The target is the beta subunit of DNA-directed RNA polymerase from Nocardia, and the sequence used here may cover just one domain of it.

Target sequence: MDQLALAETPAARCAYYRHTCDLPAGFLPEIGRIIVRAGFVGAITMPAALGQQVHDDLIYHRNPLGPVISHVRSKRWTFLIRPDLPDDVRLFAELFRLNVSIVPVGGEIALPSPADSQAGYREWIVAPENGFRPSGAAIVDTVRSCRNMGPR

Starting minibinder: MKKSELIEEVKYNGKELALRKYDKSYKIWKFDDEGYSNMFALPSATLEEVKEIFKDAVELLKKGELEW

In silico complex, binder last:
Amino acid sequence: MDQLALAETPAARCAYYRHTCDLPAGFLPEIGRIIVRAGFVGAITMPAALGQQVHDDLIYHRNPLGPVISHVRSKRWTFLIRPDLPDDVRLFAELFRLNVSIVPVGGEIALPSPADSQAGYREWIVAPENGFRPSGAAIVDTVRSCRNMGPR
Amino acid sequence: MKKSELIEEVKYNGKELALRKYDKSYKIWKFDDEGYSNMFALPSATLEEVKEIFKDAVELLKKGELEW
């Protein structure tokens, strides 16, 4: 039984995220969103097409999968990570060219919410079932690998 | 009330790059003619470093090599 499916209200979903997934989520009823502030949780956001490639590469190489959110309207995927990436201008420049962004400390990470169903279009590509999150460095390495799979 | 200062902007082929200074950071914005925008928060960096990143981004935009 998928515990996420049992969390049908925003409050229950937040409790699931906090207690089972180690995601310090809060519900903002004024806008109907469940958010986590980046800090103990990191995030990398990228175009959905690149996200699919990264996801497939992780599977192909049998790497453990962390949570992945699809932002359907904007066609972007967010990978939840351990926040181990350096504050590095060169890394920023590399990722910026690929339309990939690291969520800054204090930045909002919107999580899928039962309150989203009528207007939101955030959904889990990989739903969290525990507190595991991959290294941000590992996700960046995978992004680099996917870029190098193109023309040489 | 988010106050920012426009440092530089470039429009090219229906795309716009803007470098803005915020109280504690610099950000680069990508805008398109379909109304979408993406914001990229720079790490701790000097104005000189961010201007160089922005200049390189403009060159890539004009070559059609900057992902959007």
């Amino acid at each position: 039984m998928d515990q996420l499916a049992l969390a049908e209200t925003p409050a229950a979903r937040c409790a699931y995220y906090r207690h089972t997934c180690d995601l310090p989520a809060g519900f903002l009823p004024e806008i109907g969103r469940i958010i986590v502030r980046a800090g103990f949780v990191g995030a990398i956001t990228m175009p959905a097409a690149l996200g699919q490639q990264v996801h497939d590469d992780l599977i192909y190489h049998r790497n453990p999968l962390g949570p992945v959110i699809s932002h359907v309207r904007s066609k972007r995927w967010t990978f939840l990570i351990r926040p181990d990436l350096p504050d590095d201008v060169r890394l920023f420049a590399e990722l910026f060219r690929l339309n990939v962004s690291i969520v800054p400390v204090g930045g909002e990470i919107a999580l899928p919410s039962p309150a989203d169903s009528q207007a939101g279009y955030r959904e889990w590509i990989v739903a969290p079932e525990n507190g595991f999150r991959p290294s941000g460095a590992a996700i960046v390495d995978t992004v680099r690998s996917c870029r190098n799979m193109g023309p040489r | 009330m988010k106050k920012s200062e426009l440092i530089e902007e470039v429009k090219y082929n229906g795309k716009e790059l803007a470098l803005r200074k915020y109280d504690k950071s610099y950000k680069i914005w990508k805008f398109d003619d379909e109304g979408y925008s993406n914001m990229f928060a720079l790490p701790s960096a000097t104005l000189e470093e961010v201007k160089e990143i922005f200049k390189d981004a403009v060159e890539l935009l004009k070559k059609g090599e900057l992902e959007w």

The site is a helical stretch bearing V89, F92, A93, F96 and R97, flanked by loop residues D87, N99, S101 and P104, with R76 on a nearby strand. The binder faces it with two strands, a helix and adjoining loops. Residues named here with numbers up to 68 are the binder's, and higher numbers are the target's.

All structures are computed, and every outcome is a prediction from those models, not a measurement. Each variant is built on and compared with the incumbent, the best design so far.

Y36W replaces a strand tyrosine that only grazes R73. Predicted binding is about the same, and the starting design stays. The pose shifts and W36 finds no steady partner, so the larger ring seems to add little.

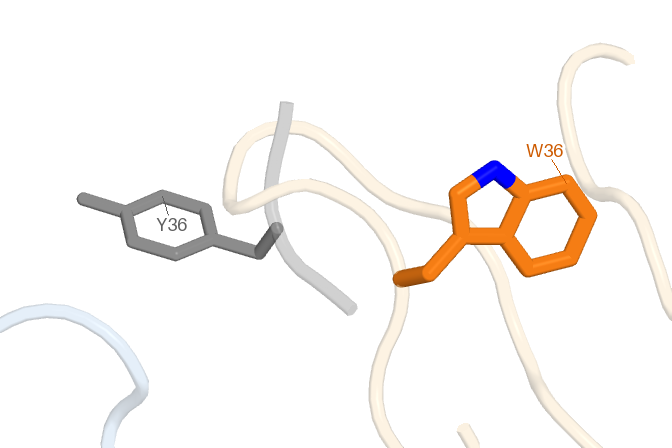
Y36W, with the old binder laid onto the new pose and no target residue near enough to draw; close-ups show old side chains in gray, new ones in orange and target residues in blue. Here and below, any dashes link polar atoms that lie close in one sampled model; some don't hold up in repeat predictions, and the text doesn't count them.

Y36H+F40R+P43Q+L66Y alters that tyrosine, F40 (against F92, F96, N99 and S101), P43 (against D87, D88, V89 and F92) and L66 (against F96). The set is expected to reduce affinity and is dropped. The binder cannot be placed reliably. A charge among the target's aromatic rings is a plausible cost, though no substitution is isolated.

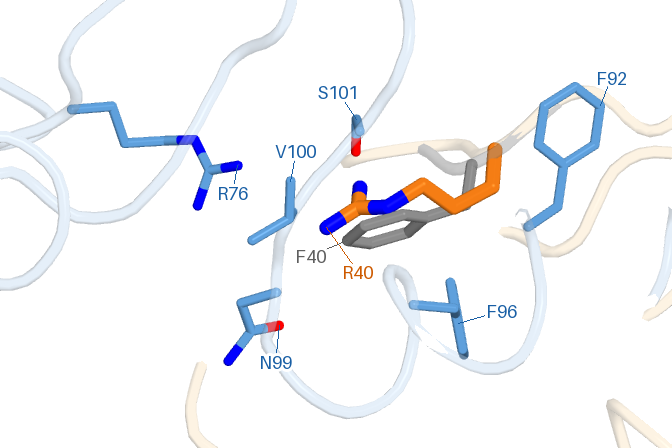
F40R with target R76, F92, F96, N99, V100 and S101.

F40Q alone swaps the ring lying on F92 and F96 for an amide. It is predicted to impair binding and is not kept. The pose is again uncertain, suggesting that this design relies on the ring to seat itself.

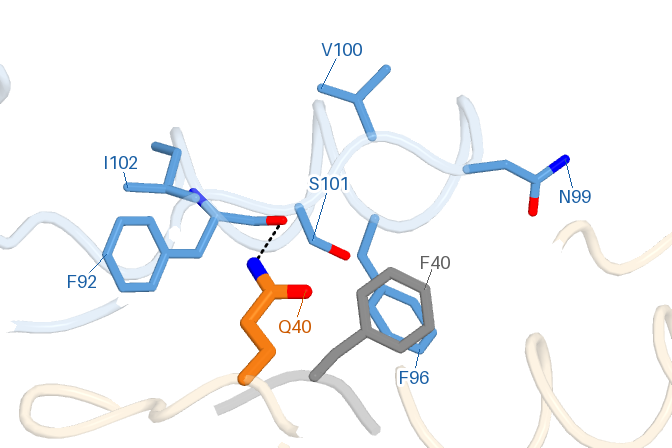
F40Q with target F92, F96, N99, V100, S101 and I102.

D56E lengthens a helix aspartate that only just reaches R97. This is expected to enhance affinity, and the variant becomes the incumbent. E56 forms a salt bridge with R97, probably because the extra methylene brings its carboxylate within range. The pose also shifts, letting N38 hydrogen-bond to N99 and S101.

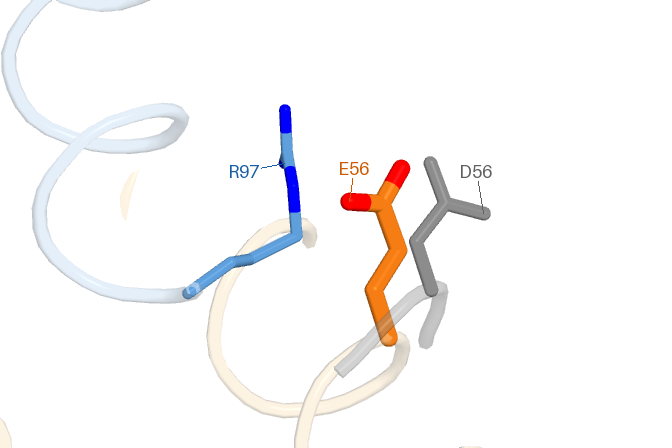
D56E with target R97.

K30Y+A41F changes a lysine that rests on F96 and hydrogen-bonds to N99, and an alanine next to P104. The pair is expected to hurt badly and is discarded. No dependable pose emerges. Either ring might crowd the interface, but their effects cannot be separated.

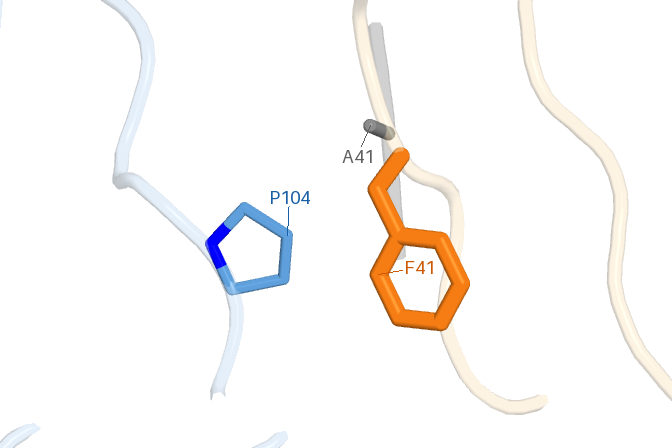
A41F with target P104.

L60F replaces a helix leucine now in marginal contact with R97. Binding is predicted to improve, so F60 is carried forward. The ring lies against R97, and an aromatic face suits arginine's long chain and flat charged group. In the shifted pose, L17 meets F96 while N38 loses its hydrogen bonds to N99 and S101.

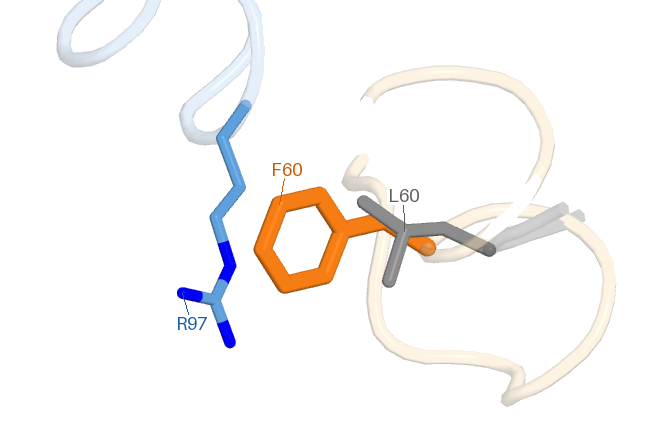
L60F with target R97.

K30H+E56N+F60V+E67M removes K30's hydrogen bonds to F96 and N99, a salt bridge that E56 now makes with R90, the F60 ring on R97, and the E67 side chain beside R97 and L98. Affinity is expected to fall sharply, and the incumbent stands. The model gives no trustworthy placement, perhaps because so many supports go at once.

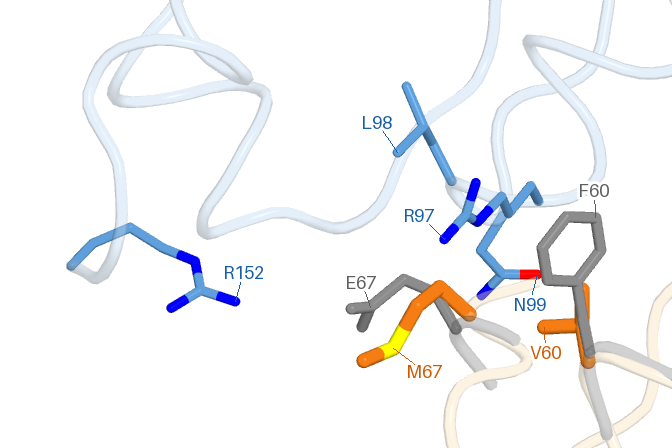
E67M and F60V, laid onto the earlier design's pose, with target R97, L98, N99 and R152.

E16K+E67K reverses two charges. E16 has no steady target contact, while E67 touches R97 and L98 and shares a backbone hydrogen bond with R97. The pair is expected to help and joins the incumbent. K16 stays clear of the target and K67 repeats the old contacts, so these do not explain the gain. The pose does move, bringing S37 and N38 into hydrogen bonds with R76.

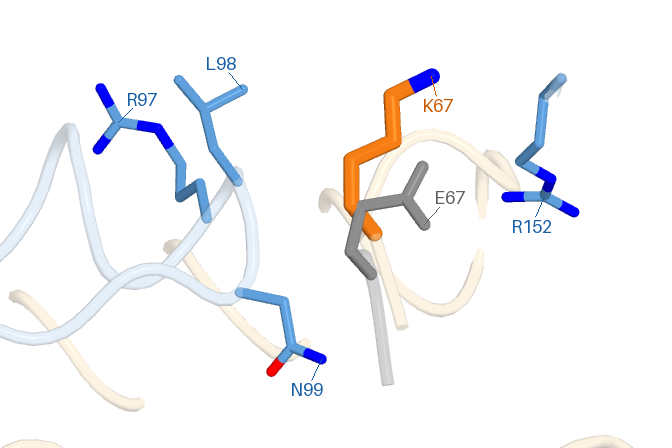
E67K with target R97, L98, N99 and R152.

F40Q is tried on this new background, where F40 contacts F92, A93 and F96. It is predicted to impair binding and is set aside. Q40 still lies against F92 and F96 and adds a hydrogen bond to the I102 backbone, but S37 loses its bonds to R76 and N99. The new bond apparently does not cover the losses here.

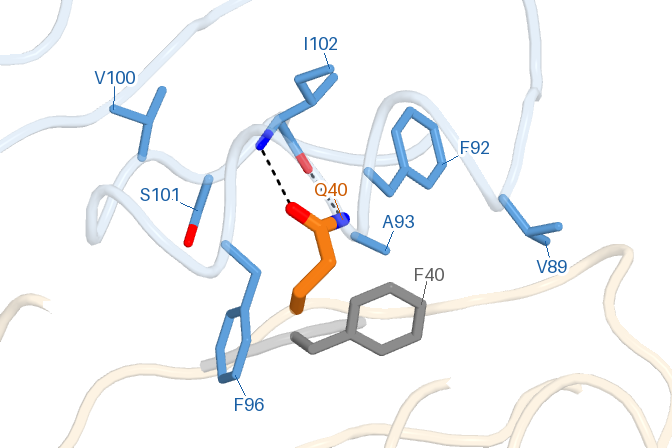
F40Q with target V89, F92, A93, F96, V100, S101 and I102.

L42Y enlarges a strand leucine sitting on V89 and F92. A reduction in affinity is expected, and the incumbent is unchanged. Y42 has the same partners, while S37 again loses both hydrogen bonds. The bulkier ring may nudge the strand without gaining a partner of its own.

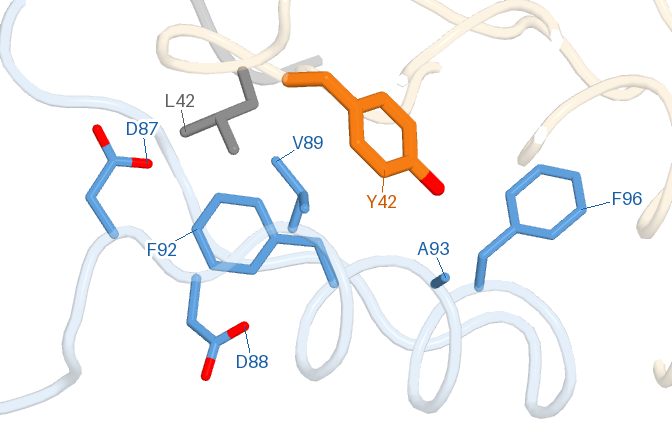
L42Y with target D87, D88, V89, F92, A93 and F96.

F40Q+L42Y+A57D+W68F combines those two substitutions with changes to A57, which brushes F96, and W68, which brushes N99. Together they are predicted to improve binding, and all four are kept. Q40 bonds to the I102 backbone, Y42 extends to A93, D57 forms a salt bridge with R97, and F68 remains peripheral. The salt bridge is an attractive explanation, but it is not isolated. Two substitutions that each lose alone can evidently belong to a winning set.

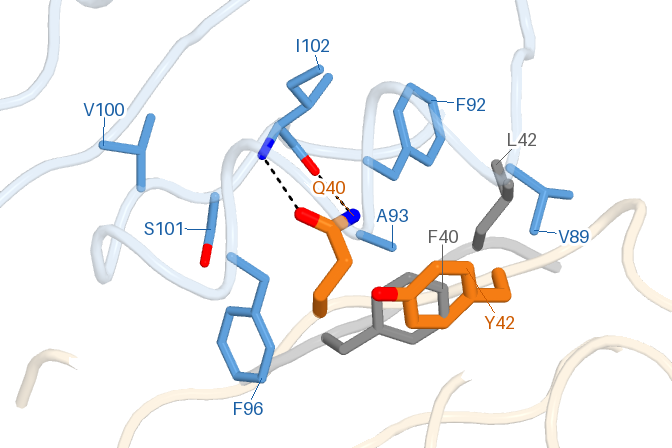
F40Q and L42Y with target V89, F92, A93, F96, V100, S101 and I102.

K27R+K30M+L66F alters K27, which has no steady contact, K30, which touches and hydrogen-bonds to F96 and N99, and L66, which lies on R97. The trio is expected to enhance affinity and becomes the incumbent. R27 stays off the target, M30 keeps a nonpolar contact with F96, and F66 spans F96 and R97. Y36 also engages S74 and K75. Fuller nonpolar cover of F96 may outweigh the lost hydrogen bonds, although the credit belongs to the set.

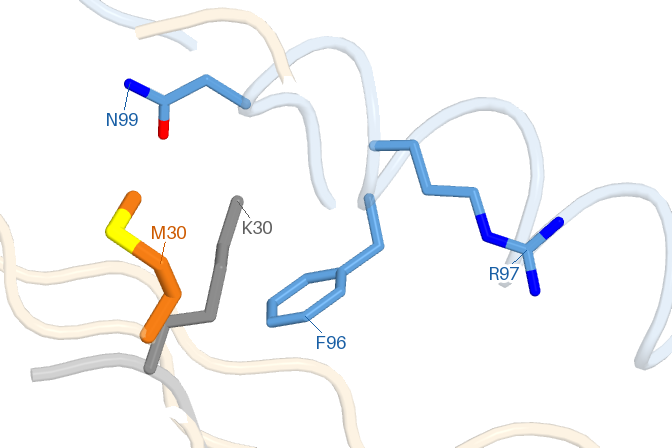
K30M with target F96, R97 and N99.

Q40F+A45Y+F68L replaces the glutamine bonded to the I102 backbone, an alanine at the edge of V89, and a ring skimming N99 and R147. It is predicted to impair binding severely and is rejected. F40 contacts F92, F96, S101 and I102, Y45 touches V89 and hydrogen-bonds to D87, and L68 hardly reaches N99. The Q40 bond and Y36's hold on S74 and K75 disappear, but the contacts do not clearly explain so large a drop.

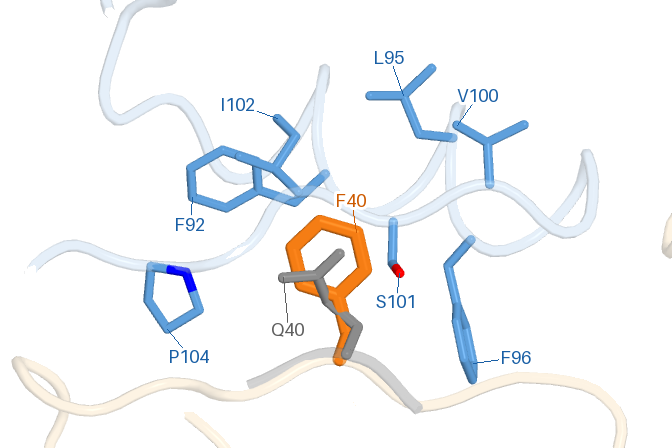
Q40F with target F92, L95, F96, V100, S101, I102 and P104.

L17T+A45H changes two residues in slight contact with F96 and V89, respectively. Little change in affinity is expected, and neither is adopted. T17 has no steady contact and H45 settles against V89. That gain may be offset by lost hydrogen bonds from N38 to N99 and from S44 to D87.

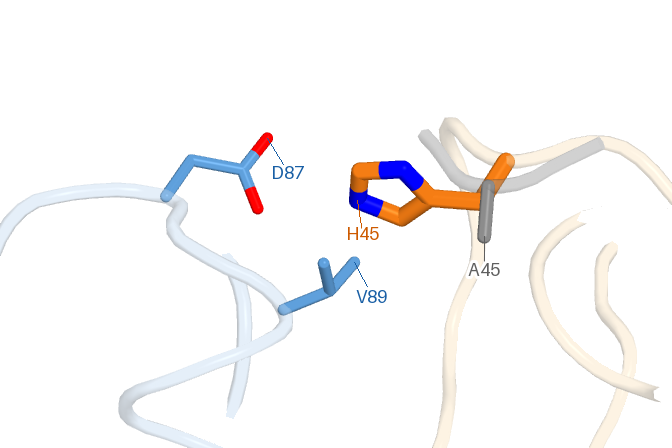
A45H with target D87 and V89.

N38D+M39Q+P43Q+S44Y involves N38, which hydrogen-bonds to R76, N99 and S101; M39, whose backbone bonds to S101; P43, beside P104; and S44, bonded to D87. This variant is expected to hurt and is not retained. D38 forms a salt bridge with R76 but drops N99, Q39 keeps the backbone bond, Q43 adds one to V105, and Y44 merely touches D87. The new polar contacts may not repay those given up.

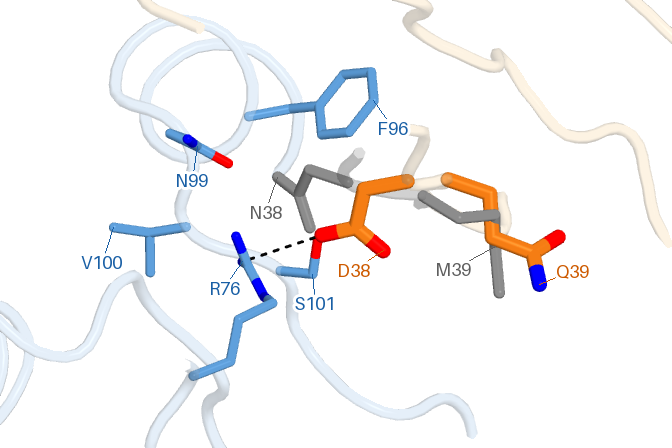
N38D and M39Q with target R76, F96, N99, V100 and S101.

M30R+E65Q replaces the methionine on F96 and a glutamate at the fringe of R97. Predicted binding holds roughly level, so the incumbent remains. R30 contacts F96 and N99 and bonds to the F96 backbone, while Q65 stays marginal. Position 30 seems to accept a long, flexible side chain with or without charge.

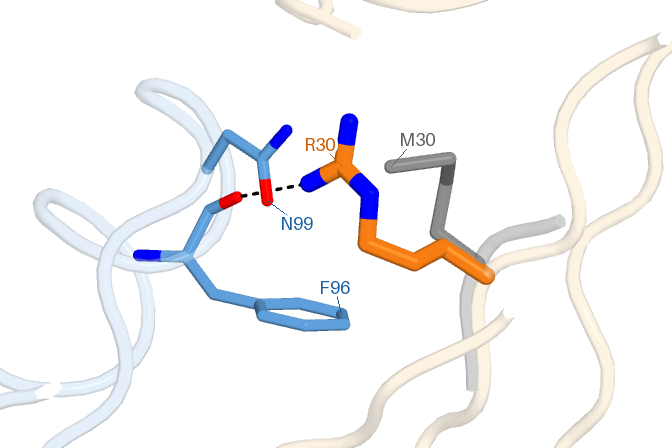
M30R with target F96 and N99.

S44D+D57Q+F66W+K67Q changes the serine bonded to D87, the aspartate paired with R97, the ring across F96 and R97, and a lysine touching L98 and R147. The combination is expected to reduce affinity and is dropped. D44 puts a negative charge near D87, and Q57 trades the salt bridge for hydrogen bonds to R97 and the A93 backbone. W66 keeps both partners, while Q67 loses R147. Repulsion and the lost ion pair are likely contributors, though neither is tested alone.

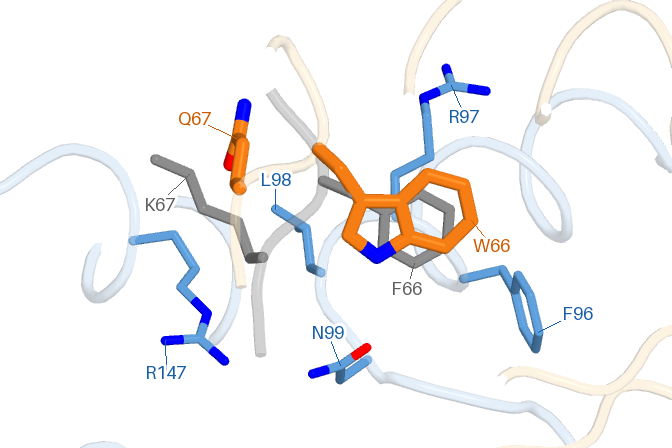
K67Q and F66W with target F96, R97, L98, N99 and R147.

The best design overall is the incumbent formed by K27R+K30M+L66F. It has a confidently modelled interface and is predicted to bind far better than the start.

Final sequence: MKKSELIEEVKYNGKKLALRKYDKSYRIWMFDDEGYSNMQAYPSATLEEVKEIFKEDVEFLKKGEFKF

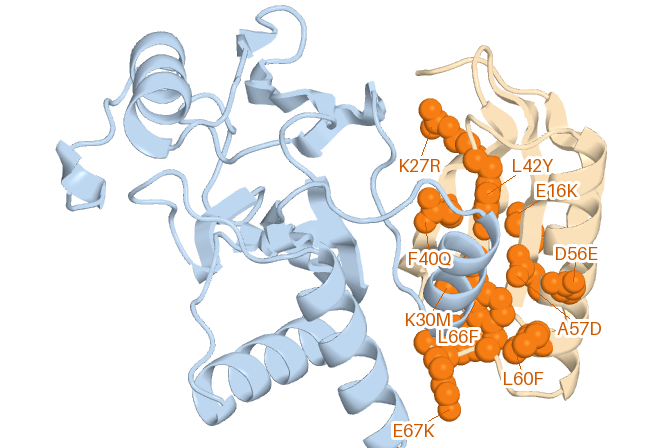
The final complex, with the target pale blue, the binder pale orange and side chains that differ from the start as orange spheres.

The predictions favor a binder that surrounds the target's R97 with acids and aromatic rings. E56 and F60 each have support from a single substitution, while D57 and F66 arrive within larger sets. They also favor nonpolar cover for F96, supplied by I28, M30 and F66, and for V89 and F92, supplied by Y42 with help from I53 on V89.

Along the binder's strand, the favored arrangement is polar: Y36 bonds to K75, N38 to R76, N99 and S101, the M39 backbone to S101, and Q40 to the I102 backbone. A41 and P43 sit against P104, S44 offers D87 a neutral hydrogen bond, and K67 holds R97 through its backbone.

The models argue against making F40Q or L42Y alone, since both are favored only in combination. With less certainty, because the evidence comes from grouped substitutions, they also disfavor an acid next to D87, arginine at 40, rings at 30 and 41 together, and removing the acids and rings around R97.